User: The target is shikimate kinase from Planctomycetia: MTRATLGSVPRLVLMGLRCAGKSTVARLLAERTGLGWEDLDDRTAQLMGVPSAGEGIVRQGLAAFRDAESRSLRQALEGPGGAAIVALGGGTPTAPGAAGLLRSARAAQGPGRAVVVYLHAPAWVLAARMRAGGAAGRPALLNDPGRSAADEVSQLYEQRDGLYRELADAVVEVGDAQQGRILSAVTAAWGIG

The starting binder is: MSEEELREFAEFYNEEMSEEQKERFFEQWKQILALTDDENPEELYALMVRPFKAKVLEEIRAQ

The predicted pose of the binder on its target:
């Protein structure tokens, strides 16, 4: 067999906050292994019939997005044709029923087993990365003193960090680590090499 | 989004939107950033701004 199949390795699930590098790590590991990968946000957008997950929130609202996100996760973990490597959205583990789906996949024996890796960086690192990306740095547009989207989103880190650590088989630090070390740590946790 | 469109929305935000409408805009922006990993935040911002402005205008006309 020229590439590994899902039945020969557990699924790798990458979780973490925005700017933790989940999609980059997923893509690079897919390239190294020849296995398929997906960004769960793309599956969620497809289920909602919209071009992007962000548009799903804008056009259909938060509740519809969270329900679609939960269905997307179930499909990715339990359905036929799920990718070997799945990068979650930044908030996926908090979607209705998602923590239970992740715990079940971790506990599974044989087909359907997943290894869940939390790509972690300190909140201030994630905030700095968000500011560098420009999204939260639109102060001239809003002119709303005392409000920073990057700071407020990174503060959700405190609310999520405990849950993500609980759900993970391994925590891999991505704040100041070089890419090669990150990939090696994730591969070691995954158990394929 | 052009710089001119961004400037026009900033004026609209400051001059036409109520505090409740401003809070809804910022909360939606935070939710998108917190829940999704879209790689083009400038395009996503434009995507949010245009329908939100249309909704606010609709609300103003209904008063």
């Amino acid at each position: 067999m020229t590439r590994a199949t899902l039945g020969s390795v557990p699924r790798l699930v990458l979780m973490g906050l925005r700017c933790a590098g989940k999609s980059t790590v997923a893509r690079l590991l897919a390239e190294r292994t020849g296995l398929g990968w997906e960004d769960l946000d793309d599956r969620t957008a497809q289920l909602m019939g919209v071009p992007s997950a962000g548009e799903g929130i804008v056009r259909q609202g938060l509740a519809a997005f969270r329900d679609a996100e939960s269905r997307s996760l179930r499909q990715a973990l339990e359905g036929p044709g799920g990718a070997a490597i799945v990068a979650l959205g930044g908030g996926t583990p908090t979607a209705p029923g998602a923590a239970g789906l992740l715990r079940s996949a971790r506990a599974a024996q044989g087909p359907g087993r997943a290894v869940v890796v939390y790509l972690h960086a300190p909140a201030w690192v994630l905030a700095a990365r968000m500011r560098a990306g420009g999204a939260a740095g639109r102060p001239a547009l809003l002119n709303d003193p005392g409000r920073s989207a990057a700071d407020e989103v990174s503060q959700l880190y405190e609310q999520r960090d405990g849950l993500y650590r609980e759900l993970a088989d391994a925590v891999v630090e991505v704040g100041d680590a070089q890419q090669g070390r990150i990939l090696s740590a994730v591969t070691a946790a995954w158990g394929i090499g | 989004m052009s710089e001119e469109e961004l400037r026009e929305f900033a004026e609209f935000y400051n001059e036409e939107m109520s505090e409740e409408q401003k809070e809804r805009f910022f909360e939606q922006w935070k939710q998108i950033l917190a829940l999704t990993d879209d790689e083009n935040p400038e395009e996503l911002y434009a995507l949010m701004v245009r329908p939100f402005k249309a909704k606010v205008l609709e609300e103003i006309r209904a008063q």

Model: The structures and binding effects that follow, however plausible, are computed rather than measured.

User: Binder L35 rests against target I57, F65 and R66, with backbone hydrogen bonds to G90 and G91. Does the L35D variant enhance predicted binding?

Model: No, predicted binding is about the same, so the starting design remains the parent, the design that receives the next edit. D35 trades those contacts for salt bridges with target R66 and R160, which probably offset the lost packing.

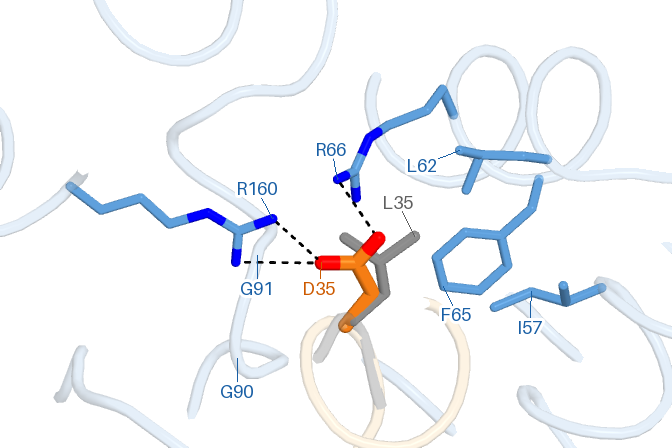
L35D, with the old side chain gray, the new one orange, and target residues including I57, F65, R66 and R160 blue. The close-ups each come from a single predicted structure, whose polar contacts are dashed; a bond that most other predictions lack is treated as absent in the text.

User: Binder T36 touches target A53 and F65, and its backbone bonds to R18. How would you characterise the impact of T36K, together with L35S next door, on the bound state?

Model: The modelled bound state is greatly destabilised, and both edits are dropped. No reliable pose emerges. Serine may give up leucine's packing while lysine brings positive charge near target arginines, but their effects cannot be separated.

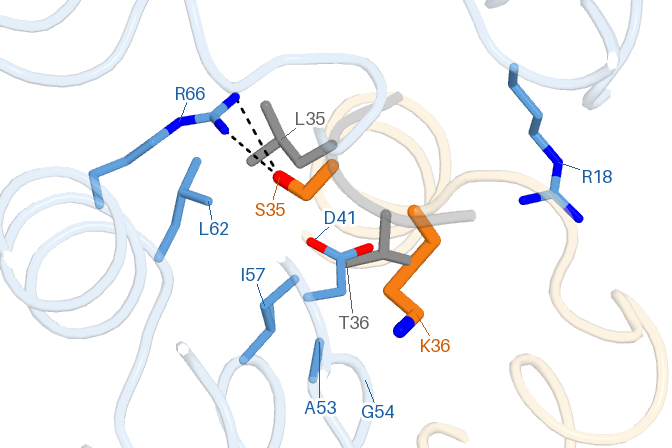
L35S and T36K near target R18, A53, I57 and R66.

User: Predict the direction in which T36S alone, at that same contact with target A53 and F65, shifts affinity.

Model: Sharply downward in the predictions, so the parent stays. The variant's placement is uncertain. Serine keeps threonine's hydroxyl but lacks its methyl, suggesting that the branched side chain matters for packing or for shaping this binder loop.

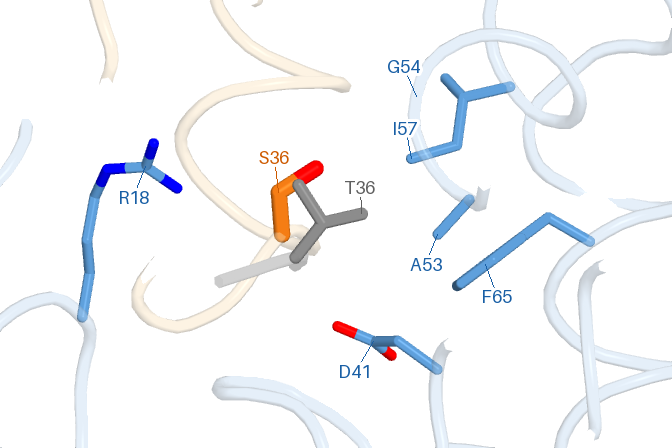
T36S beside target R18, A53, G54 and F65.

User: In the binder's third helix, P41 touches target A135 and M48 touches target V58. True or false: the variant with P41E and M48F is predicted to bind less tightly than the parent.

Model: False; it is predicted to bind more tightly and becomes the parent. E41 keeps the A135 contact and adds a salt bridge to target R18, while F48 still lies against V58. The backbone of binder L33 also gains a hydrogen bond to R18. Charge pairing and a more rigid hydrophobic side chain could both help, and neither edit can take sole credit.

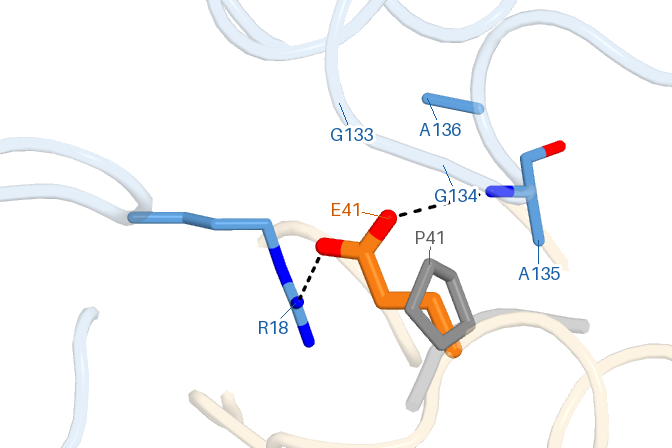
P41E with target R18 and A135.

User: Binder E23, in the second helix, forms a salt bridge with target R147. Does E23A enhance predicted binding?

Model: No, it reduces predicted binding, and E23 stays. Alanine hardly reaches R147. Losing the charge pair is the likely cost, despite a new hydrogen bond from binder D38 to target S52.

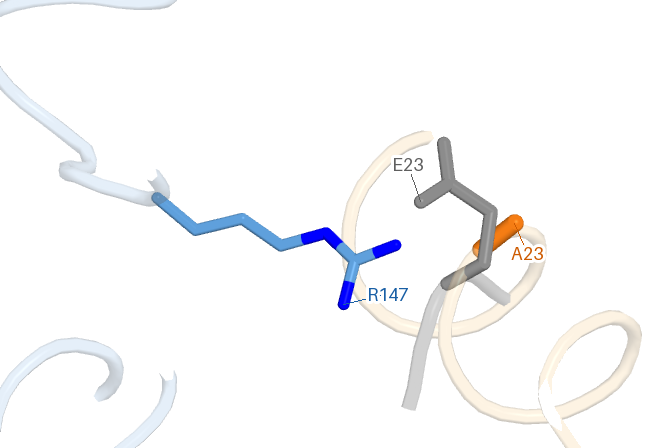
E23A next to target R147.

User: Binder F48 lies against target V58. How would you characterise the impact of F48Y on the bound state?

Model: The computed bound state is destabilised, so F48 is kept. Tyrosine still meets V58, but its hydroxyl may suit that nonpolar surface poorly. Elsewhere, binder K30 and L33 lose contact with target V153, which could also contribute.

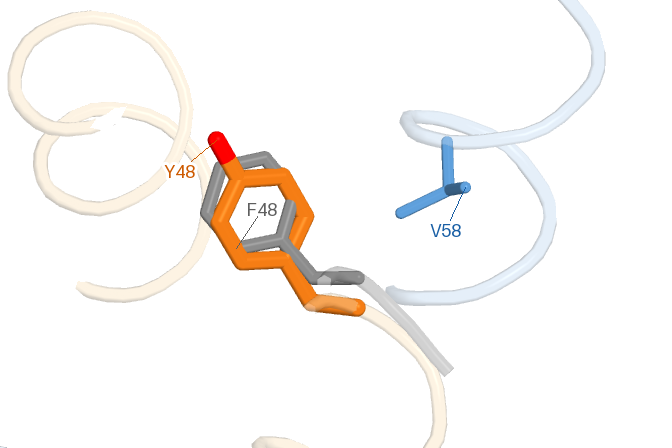
F48Y beside target V58.

User: Binder I32, in the second helix, nestles against target I57 and V58. Which way does I32E shift predicted affinity?

Model: Downward; affinity is expected to drop steeply, and the edit is discarded. There is no dependable pose to inspect, but pressing a carboxylate against hydrophobic side chains would probably strip away its water without offering it a partner.

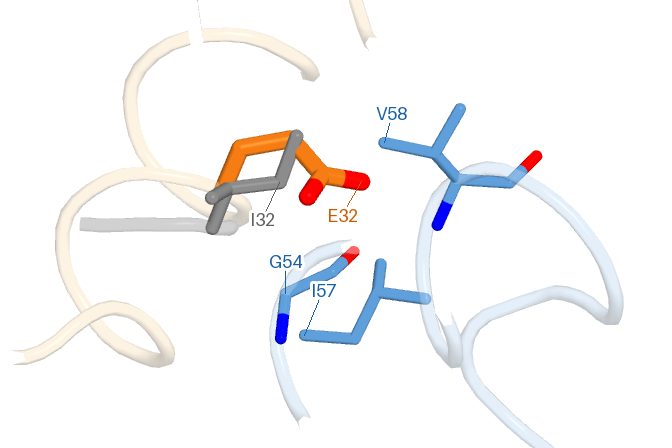
I32E laid onto the parent's pose, with target G54, I57 and V58.

User: Binder E41 pairs with target R18 and touches A135. True or false: the E41S variant is expected to bind less tightly than the parent.

Model: True, it is predicted to bind less tightly, so E41 remains. Serine keeps the A135 contact and hydrogen-bonds to the backbone of target G133, but the R18 salt bridge disappears. This suggests that glutamate's charge and reach are worth more here than a short polar contact.

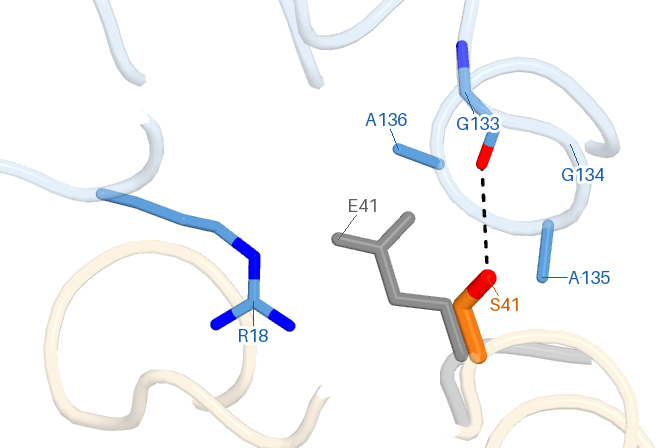
E41S among target R18, G133 and A135.

User: In the binder's first helix, Y13 contacts target L142 and D144 and hydrogen-bonds to the latter. Does Y13F enhance modelled binding?

Model: No, modelled binding weakens, and Y13 is retained. Phenylalanine makes no lasting contact with the target. Since only the hydroxyl is removed, its bond to D144 probably holds the ring against this target loop.

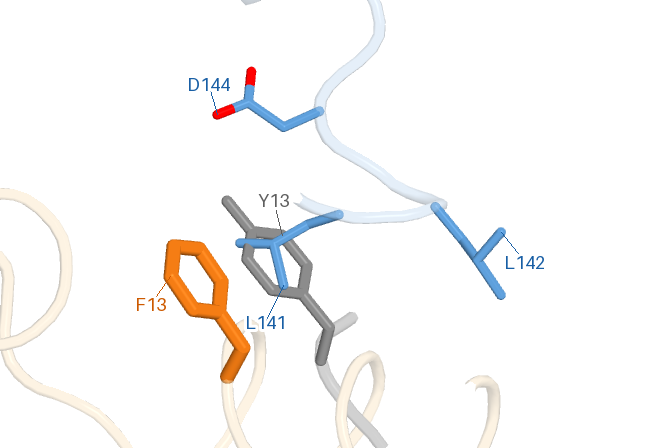
Y13F with target L141, L142 and D144.

User: Binder L35 still sits against target I57, F65 and R66 and bonds to the G90 backbone, while binder E41 pairs with target R18. What do L35P and E41K together do to the bound state?

Model: It is heavily destabilised in the predictions, with no trustworthy pose, and neither edit is kept. Proline removes a backbone NH and may distort the end of the helix, while lysine puts a like charge near R18. Either or both could be responsible.

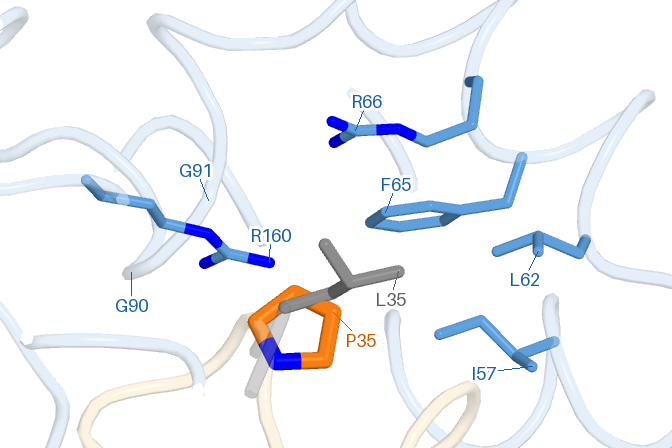
L35P laid onto the parent's pose, with target I57, F65, R66 and G90.

User: Binder L6, in the first helix, touches target R138 and L141. Predict the direction in which L6M shifts affinity.

Model: Downward; predicted affinity drops, and L6 stays. Methionine touches the same residues, so the contacts do not explain the loss.

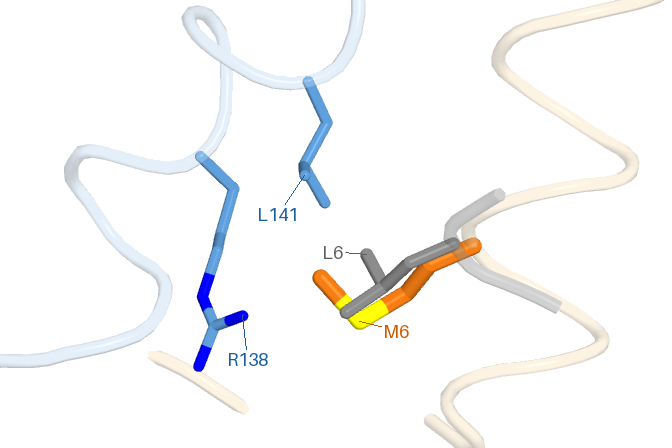
L6M beside target R138 and L141.

User: Binder P51, in the third helix, only grazes target V58. True or false: the P51V variant is predicted to bind less tightly than the parent.

Model: False; it is predicted to bind far more tightly, and it is the new parent. V51 settles against V58, and binder L47 gains contacts with target V58 and R59. Valine likely extends the hydrophobic patch. Replacing proline also restores a backbone NH, which may let the helix sit better against the target.

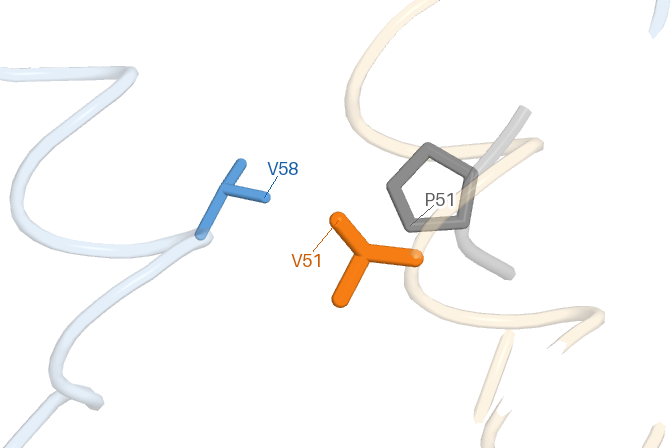
P51V next to target V58.

User: Binder K22, in the second helix, has no persistent contact with the target. Does K22Q enhance predicted binding?

Model: No, predicted binding is essentially unaltered, and the parent stands. Glutamine finds no regular partner either, so this position seems to contribute little to the interface.

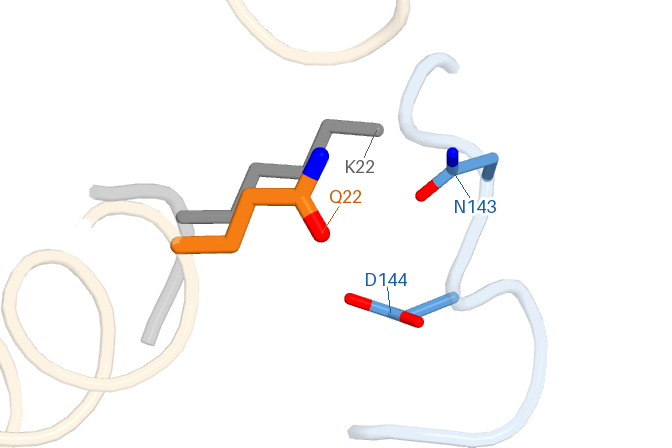
K22Q with target N143 and D144.

User: In the current parent, binder L6 no longer touches the target consistently. How would you characterise the impact of L6Y on the bound state?

Model: The modelled bound state is about as stable as before, so the edit is not carried forward. Tyrosine reaches target P139, but that added contact apparently brings little net benefit.

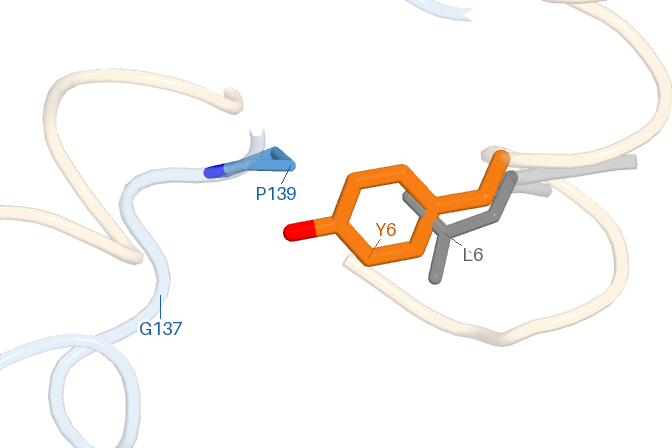
L6Y near target G137 and P139.

User: Binder L33, late in the second helix, contacts target R18, A135 and V153, and its backbone bonds to R18. Which way does L33Q move predicted affinity?

Model: Downward; computed affinity falls, and L33 is kept. Glutamine preserves the R18 interactions but loses A135 and V153, nonpolar partners that probably favor leucine over an amide. The hydrogen bond from binder Y13 to target D144 and the salt bridge from binder E42 to target R138 also disappear.

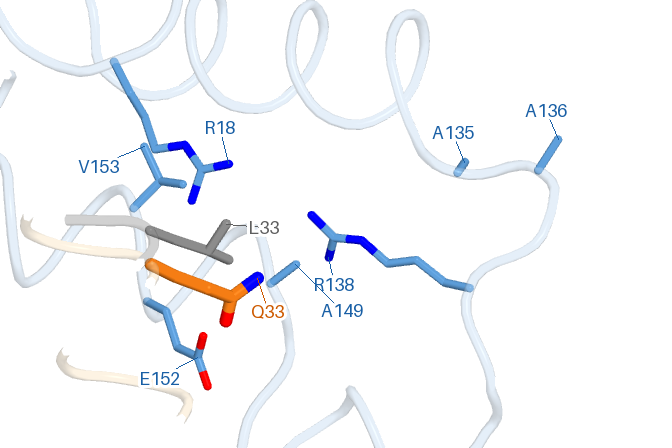
L33Q among target R18, A135 and V153.

User: Binder I32 now leans on target I57. True or false: the I32F variant is expected to bind less tightly than the parent.

Model: True, predicted binding is much weaker, and I32 stays. No convincing pose is found, but the ring may be too bulky for this spot. Since glutamate also fares badly here, the position appears to need both nonpolar character and a compact shape.

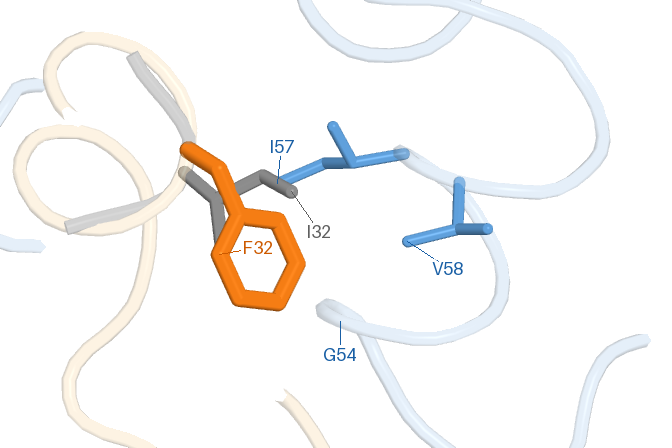
I32F with target G54, I57 and V58.

User: Binder K30, in the second helix, lies along target E152, V153 and L156. Does K30A enhance predicted binding?

Model: Yes, it enhances predicted binding, and the edit is carried forward. A30 touches only E152. Binder W29 gains contact with target P139, and binder E19 replaces E23 as the salt-bridge partner of target R147. A small, helix-favoring residue may let the helix seat better, and the parent's lysine has no salt bridge with E152 to lose.

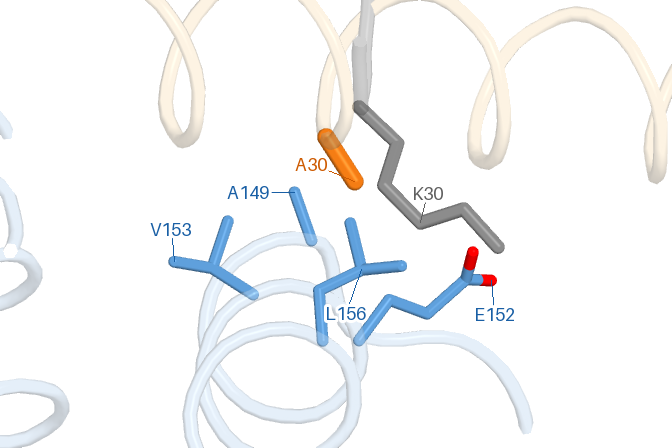
K30A beside target E152, V153 and L156.

User: Which design is best overall?

Model: The variant carrying K30A, P41E, M48F and P51V, which is predicted to bind far better than the start and has a confidently modelled interface: MSEEELREFAEFYNEEMSEEQKERFFEQWAQILALTDDENEEELYALFVRVFKAKVLEEIRAQ

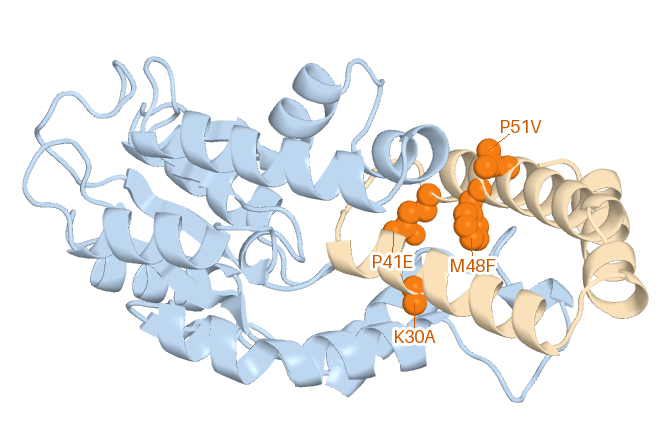
The whole final complex, with the target pale blue, the binder pale orange and the side chains that differ from the start as orange spheres.

User: What does this target want from a binder?

Model: The predictions favor well-fitted hydrophobic side chains over target I57, V58 and F65. Binder I32 and L35 cover I57, while L47, F48 and V51 gather around V58. Binder position 36 favors threonine against target A53 and F65, and position 33 favors leucine against target V153. Position 35 also tolerates aspartate, probably because target arginines are within reach.

Around that core, they favor acidic residues facing the target's arginines, with binder E41 at R18 and binder E19 or E23 at R147. They also favor tyrosine at binder position 13, whose hydroxyl can bond to target D144, and alanine over lysine at position 30.

The binder edits to avoid, by these predictions, are glutamate or a bulky ring at 32, serine at 36, added polarity at 33 or 48, methionine at 6, and removal of the Y13 hydroxyl or of the charge at 23 or 41. Serine or proline at 35 and lysine at 36 or 41 are suspect too, though they appear only in paired edits.